# Shaping a minibinder for a Demequina YciI family protein

The target, a YciI family protein from Demequina or possibly one domain of it: MPEYLLSVLHNYSTFVSPEGDELQAMYDSVAAFNDELQEAGAWVFAGGLEWPDKASVVDPTGDEPRTTDGPANDSAPTMGGMWIITAADRDAALRWATRGAVACGAPVEVRPFQGE

The starting binder, 93 residues long: DEDEEELEAFDARMMLRMLRQVLEKLRTQPRAFRFWVQRLRNALLAFAEAVDNPEARERLRELATILAENDEFSPEQRERIRRVIRDVLEELQ

Structure prediction before any mutation:
């Protein structure tokens, strides 16, 4: 069955992390969506990412190898978390992505994995 | 076109789950009231685009409008919102 990457997008120049009761509400909201994915047999993986300042870029392809701190680009939007799901087709994946976007309160980019 | 019937039944079950979740969380997480109202508003708008019945679509959009009227919720507004959610739950069941 085809697999899709659902990328939660944040503009980190304006993004405010939830705290306290809102952080717990965010966990509960996402957990309910994860439960729906699992009940449907569509869940493969899910994870939240650290903020972009925790990223590093390793690039051995130039004249000299480089490793730099920070994200590959500073432009928003940037992925803050993700799901990998199975879905019968693109329309089914988009329906899941809509529910995921509601659950996390952010836009979700849907991108199919290369198939066999 | 059995896919459309299955999609609407699934969407209706999702909406019922969301309404029940929000109603419970508005009670158990009162400091996150705005969070749950905003999630419900977004769900209502998304599902209104999927609903074939135009009266149901308009009802969903009207509820989303009520939820967007205030960023800070007085106790009276909170009780009004809870009652609206409960009424919709009864209509869908």
């Amino acid at each position: 069955m085809p697999e899709y990457l659902l990328s939660v997008l944040h503009n980190y120049s304006t993004f405010v992390s939830p705290e306290g009761d809102e952080l717990q509400a965010m966990y509960d909201s996402v957990a309910a969506f994860n439960d729906e994915l699992q009940e449907a047999g569509a869940w493969v993986f899910a994870g939240g990412l650290e903020w972009p300042d925790k990223a590093s870029v390793v690039d051995p392809t130039g004249d000299e190898p480089r490793t730099t701190d920070g994200p590959a680009n500073d432009s928003a939007p940037t992925m803050g978390g993700m799901w990998i799901i199975t879905a019968a087709d693109r329309d089914a994946a988009l329906r899941w992505a809509t529910r995921g976007a509601v659950a996390c309160g952010a836009p979700v980019e849907v991108r199919p994995f290369q198939g066999e | 076109d059995e896919d459309e019937e299955e999609l609407e039944a699934f969407d209706a079950r999702m909406m019922l789950r969301m309404l029940r979740q929000v109603l419970e969380k508005l009670r158990t997480q009162p400091r996150a009231f705005r969070f749950w109202v905003q999630r419900l508003r977004n769900a209502l708008l998304a599902f209104a685009e999927a609903v074939d019945n135009p009266e149901a679509r308009e009802r969903l959009r009207e509820l989303a409008t009520i939820l967007a009227e205030n960023d800070e919720f007085s106790p009276e507004q909170r009780e009004r919102i809870r009652r609206v959610i409960r009424d919709v739950l009864e209509e869908l069941q």

The site is mostly helical. One stretch of the target mixes acidic D21, E22, D28 and E36 with small A25, S29 and A32. Another runs from R95, W96 and R99 through V102 to a loop at G105. The binder faces them with its first two helices and the loop between.

Nothing here is measured in a lab: structures and outcomes are both computed predictions. Each design is made from the running best and compared with it, and every change is in the binder.

## Helix 1 and its surroundings

What happens with F10M and R31Q? Predicted affinity decreases sharply. In the starting design, binder F10 rests against target W96, and binder R31 lies against target D21. The variant cannot be placed reliably on the target, so there are no new contacts to show which change matters. The starting design remains the running best.

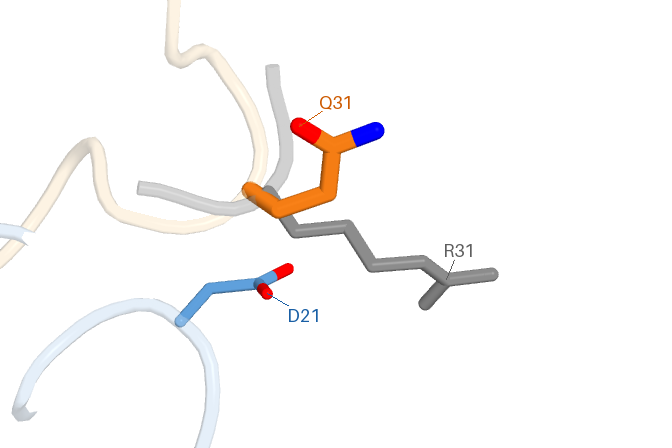
R31Q near target D21, with the old side chain gray, the new one orange and target residues blue. Each close-up shows one of several predicted models, with close polar atoms joined by dashes; the discussion ignores those that don't recur across predictions.

How does the binder respond to D11N and Q21F? Predicted affinity increases, and both changes carry forward. Binder D11 has no stable partner, whereas N11 meets target R95. Binder Q21 only grazes target D28, S29 and A32, whereas F21 settles onto that alanine. A small alanine plausibly leaves room for a flat ring, though the two changes cannot be credited separately.

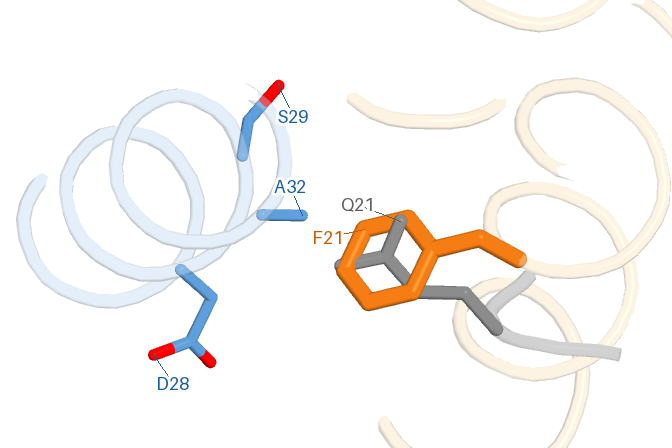
Q21F beside target D28, S29 and A32.

What do M14A, N42L and E55D do together? They increase predicted affinity, giving a new running best. Binder M14 touches target R95, W96 and R99, while A14 keeps only R99. Binder L42 retains the asparagine's contact with target V102 and adds G105, and binder R39 gains packing against target A103 and G105. Position 55 stays out of contact. A better nonpolar fit around target V102 may outweigh the losses, which include binder F10 leaving target W96 and binder R17 leaving target E36 and E39.

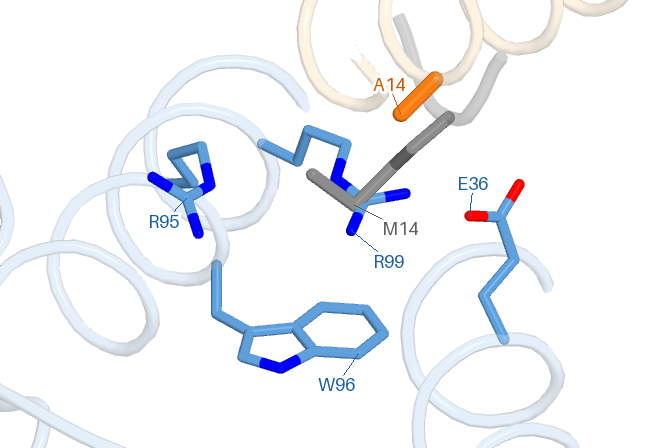
M14A with target E36, R95, W96 and R99.

## The paired faces of helices 1 and 2

Where do F21D and F35T lead? Predicted affinity decreases, so neither is kept. Aspartate at binder position 21 gives up target A32. Binder F35 spans target E22, A25, M26 and S29, while T35 touches A25 and hydrogen-bonds to E22. Binder K25 and Q29 also lose their links to target D28. The new hydrogen bonds apparently fail to compensate for these losses.

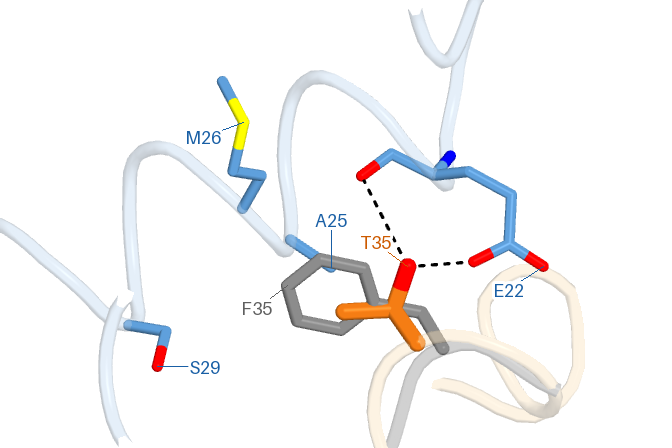
F35T among target E22, A25, M26 and S29.

What is the effect of K25M with L42R? The result is a large decrease in predicted affinity, and the running best stands. Beforehand, binder K25 forms a salt bridge with target D28, and binder L42 sits against target V102 and G105. No dependable bound arrangement emerges for the variant. Removing a charge from beside an acid, or adding one to a nonpolar patch, could each be responsible.

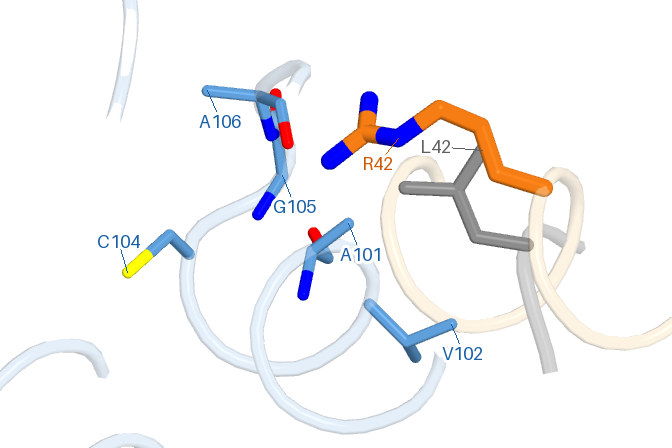
L42R, laid onto the earlier design's pose, near target V102, C104 and G105.

How do M15D and W36Y fare? Predicted affinity decreases, and both are dropped. Binder M15 lies against target R99, and D15 turns that contact into a salt bridge. Binder W36 covers target A25, D28 and S29, but Y36 reaches only A25, and binder Q29 loses its hydrogen bond to target D28. The smaller ring may cost more than the charge pair returns.

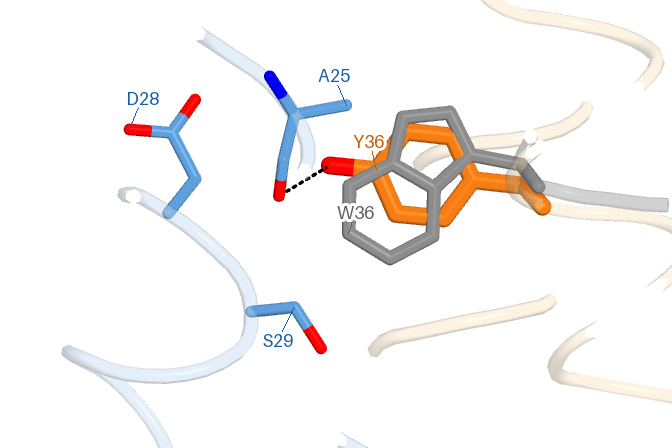
W36Y next to target A25, D28 and S29.

What follows from R39F and L42H? Predicted affinity decreases steeply, and the design is set aside. Binder R39 hydrogen-bonds to the backbone of target V102, A103 and C104. These residues end a helix, where exposed carbonyl oxygens generally suit arginine. Binder F39 touches target S29, V102 and A103 but cannot donate such bonds, a likely source of the loss. Binder H42 also gives up target G105, and binder N11, A14 and M15 lose their packing against the target's R95 and R99 patch.

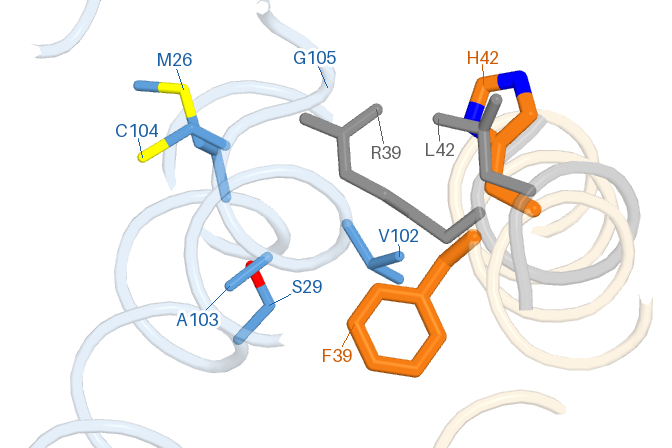
R39F and L42H with target M26, S29 and V102 through G105.

## The connecting loop and helix 2

What comes of A32Y and L42V? Predicted affinity decreases greatly, so neither carries forward. In the running best, binder A32 nestles against target D21, and binder L42 reaches target V102 and G105. The variant's placement is too uncertain to read contacts from. Tyrosine might crowd the loop, or valine might fall short of the surface that leucine reaches.

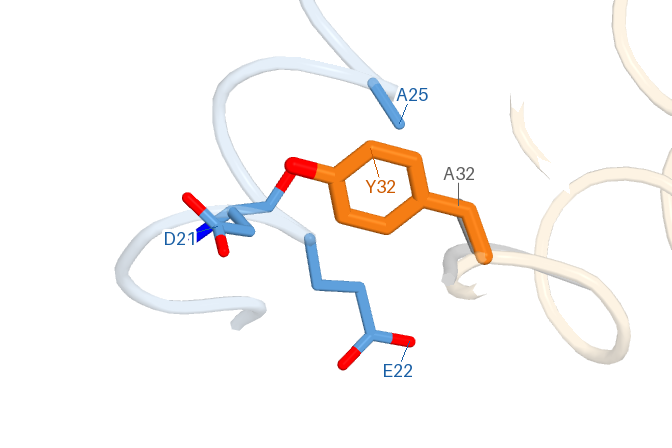
Binder change A32Y near target D21, E22 and A25.

How does a design with L42I, A43I and A46E compare? Its predicted affinity decreases, leaving the running best in place. Binder I43 and E46 press against target V102 and T98 respectively, which the alanines only brush. However, binder I42 just skims target V102 and G105, and binder R39 loses its packing against target A103. Extra bulk nearby may not replace the fit of leucine, which branches farther from the backbone than isoleucine.

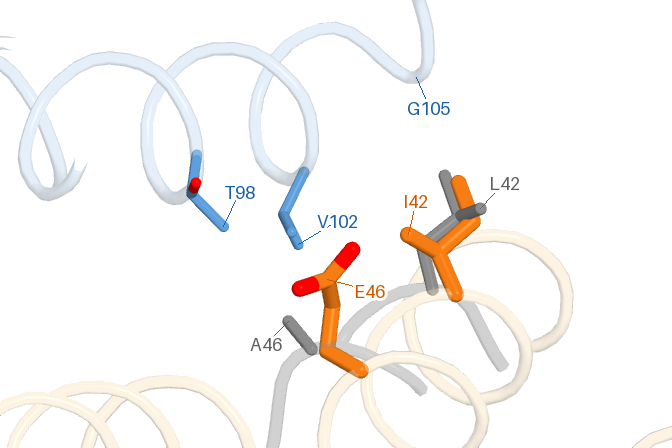
L42I and A46E beside target T98, V102 and G105.

What about Q29H with A43S? There is a large decrease in predicted affinity, and both are discarded. Binder Q29 hydrogen-bonds to target D28, and binder A43 lies at the edge of target V102. Histidine may miss that bond, and serine may suit a valine neighbour poorly, but no trustworthy model of this complex is available to check either idea.

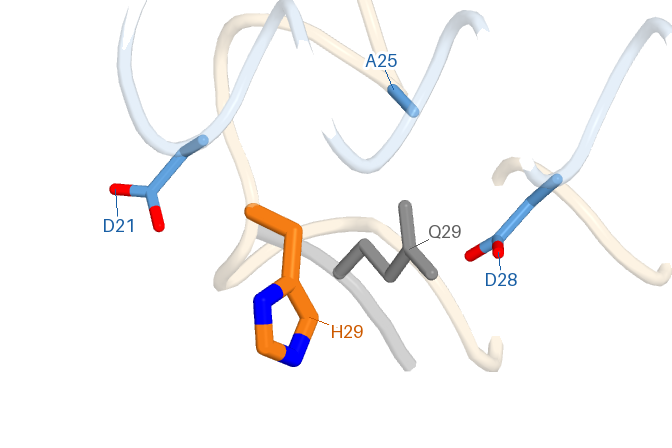
Q29H, laid onto the earlier design's pose, near target D21, A25 and D28.

## Along and behind helix 1

What do V22I and A50V bring? Predicted affinity increases, and this design becomes the running best. Neither position holds a consistent contact with the target before or after, so contacts do not explain the gain. The larger nonpolar side chains might improve packing within the binder.

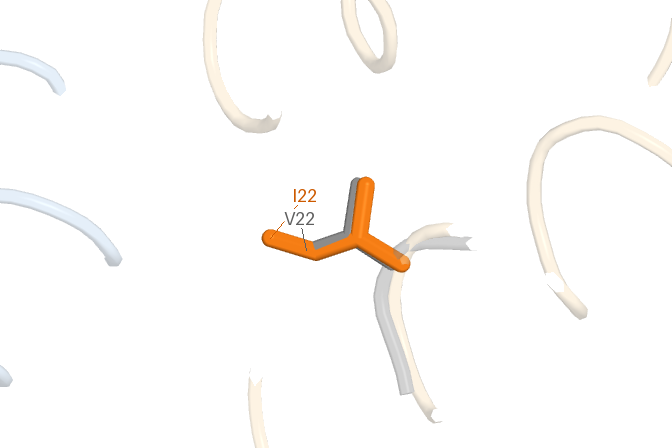
V22I, with no target residue close enough to draw.

What results from M15E, F21I and A43I? Together they decrease predicted affinity and are not kept. Binder E15 trades methionine's packing against target R99 for a salt bridge, binder I21 still meets target A32, and binder I43 makes firmer contact with target V102. Elsewhere, binder R17 gains a salt bridge with target E39, while binder F35 loses target E22. These mostly favorable-looking contacts do not readily explain the decrease.

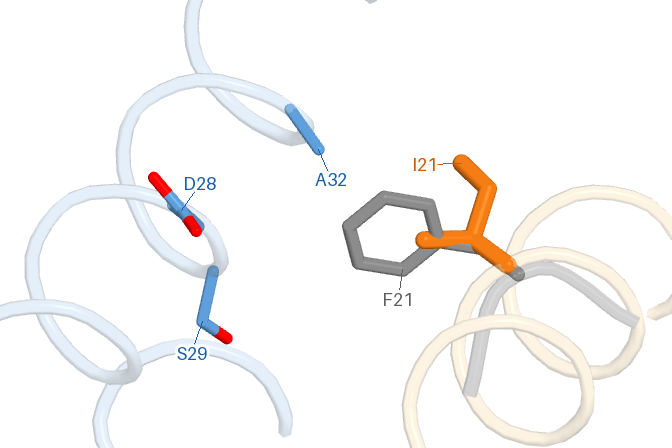
F21I beside target D28, S29 and A32.

How do R17K, F21K and R31V play out? Predicted affinity decreases, and the running best holds. Binder K17 preserves arginine's salt bridge with target E36, and binder K21 pairs with the same acid instead of covering target A32. Binder V31 still touches target D21 but cannot form arginine's salt bridge. A second lysine at one acid seems a poor exchange for the ring contact and the loop's charge pair.

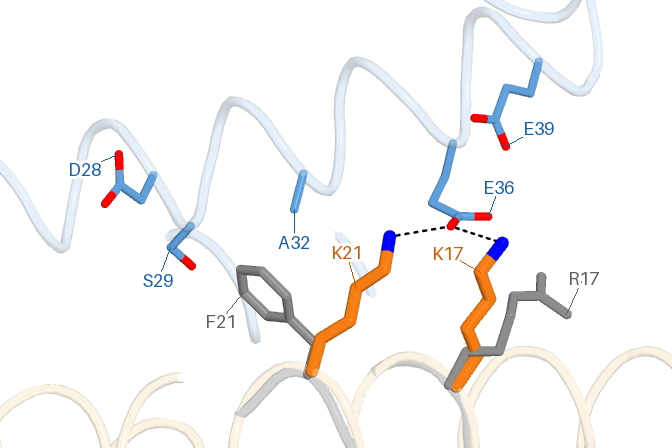
R17K and F21K with target D28, S29, A32, E36 and E39.

What happens when L7E joins N53R? Predicted affinity increases, and both enter the running best. Binder L7 scarcely reaches target R95, whereas E7 forms a salt bridge with it, despite lying near the like-charged target D89. Binder F10 also regains target W96. Position 53 has no lasting target contact in either form, so the salt bridge is the more visible explanation, though it is not tested alone.

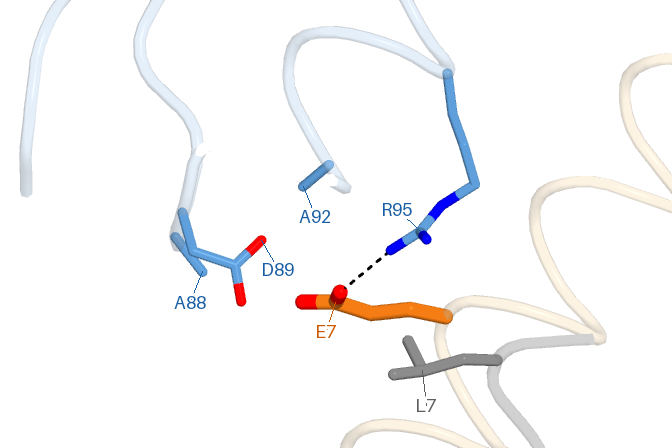
L7E among target A88, D89, A92 and R95.

## The rim and the supporting helices

Where do A46G and E91A take the design? Predicted affinity decreases sharply, and neither is retained. Binder A46 lightly brushes target T98 and V102, and G46 loses even that. Position 91 has no stable target partner either way, while binder F10 slips off target W96. These small shifts hardly explain so large an effect, but glycine's flexibility may destabilize helix 2.

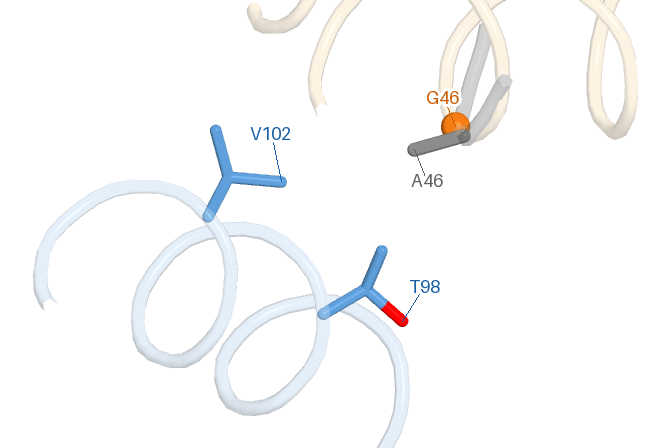
A46G near target T98 and V102.

What is the outcome of L16R and L60A? The pair decreases predicted affinity and is left behind. Neither position engages the target consistently before or after, and added packing between binder E7 and target R95 does not explain a loss. The leucines may help hold the binder's helices together.

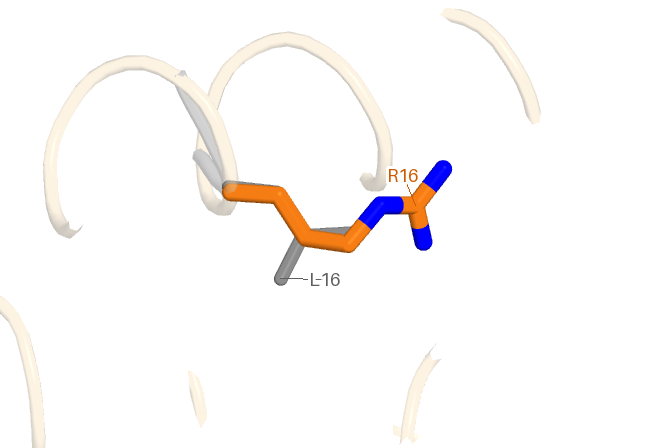
L16R, with no target residue near enough to show.

How does the binder take F10E and N11D? Predicted affinity stays about the same, and the running best is unchanged. Binder E10 loses the ring's contact with target W96. Binder D11 still touches target R95 but lacks asparagine's hydrogen bond to target R99. Those contacts may matter little, or added negative charge near the two arginines may offset their loss.

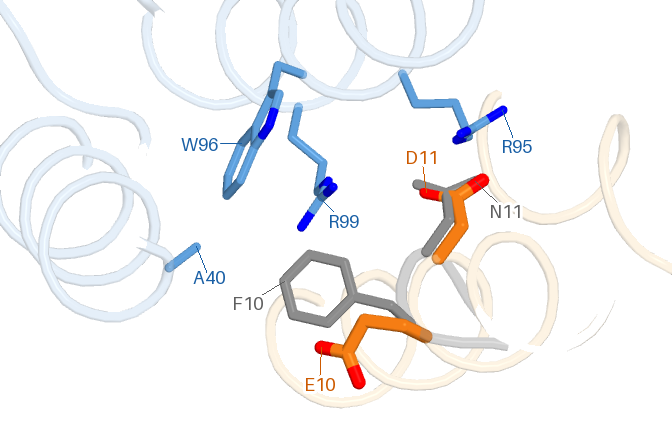
F10E and N11D with target A40, R95, W96 and R99.

## The whole interface

The best design overall: DEDEEEEEAFNARAMLRMLRFILEKLRTQPRAFRFWVQRLRLALLAFAEVVDRPDARERLRELATILAENDEFSPEQRERIRRVIRDVLEELQ

It carries L7E, D11N, M14A, Q21F, V22I, N42L, A50V, N53R and E55D. Its predicted affinity is far above that of the start, and its interface is modelled with confidence.

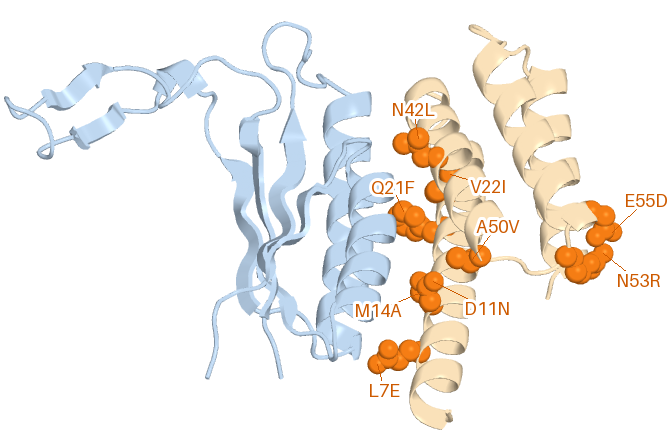
The final complex, with the target pale blue, the binder pale orange and side chains that differ from the start as orange spheres.

Because changes always come in groups, the preferences of single positions are inferences. On binder helix 2, the predictions favor large aromatics, F35 and W36, over target A25 and S29. They also favor arginine at 39, bonding to the target backbone from V102 to C104, and leucine at 42 against target V102 and G105. Every design that replaces this leucine decreases predicted affinity.

On helix 1 and the loop, the predictions favor binder F21 over target A32 and binder M15 against target R99, with binder M18 touching target R99 and V102. Polar partners surround these contacts: binder E7 pairs with target R95, binder R17 with target E36, and binder K25 and Q29 with target D28. Binder positions 10, 11 and 14 appear more tolerant.

The predictions argue against trading broad nonpolar contacts at binder positions 15, 21, 35 and 42 for polar ones, even when new salt bridges or hydrogen bonds appear. They also disfavor designs that put bulk at binder position 32, introduce glycine into helix 2, or remove leucines that may support the fold.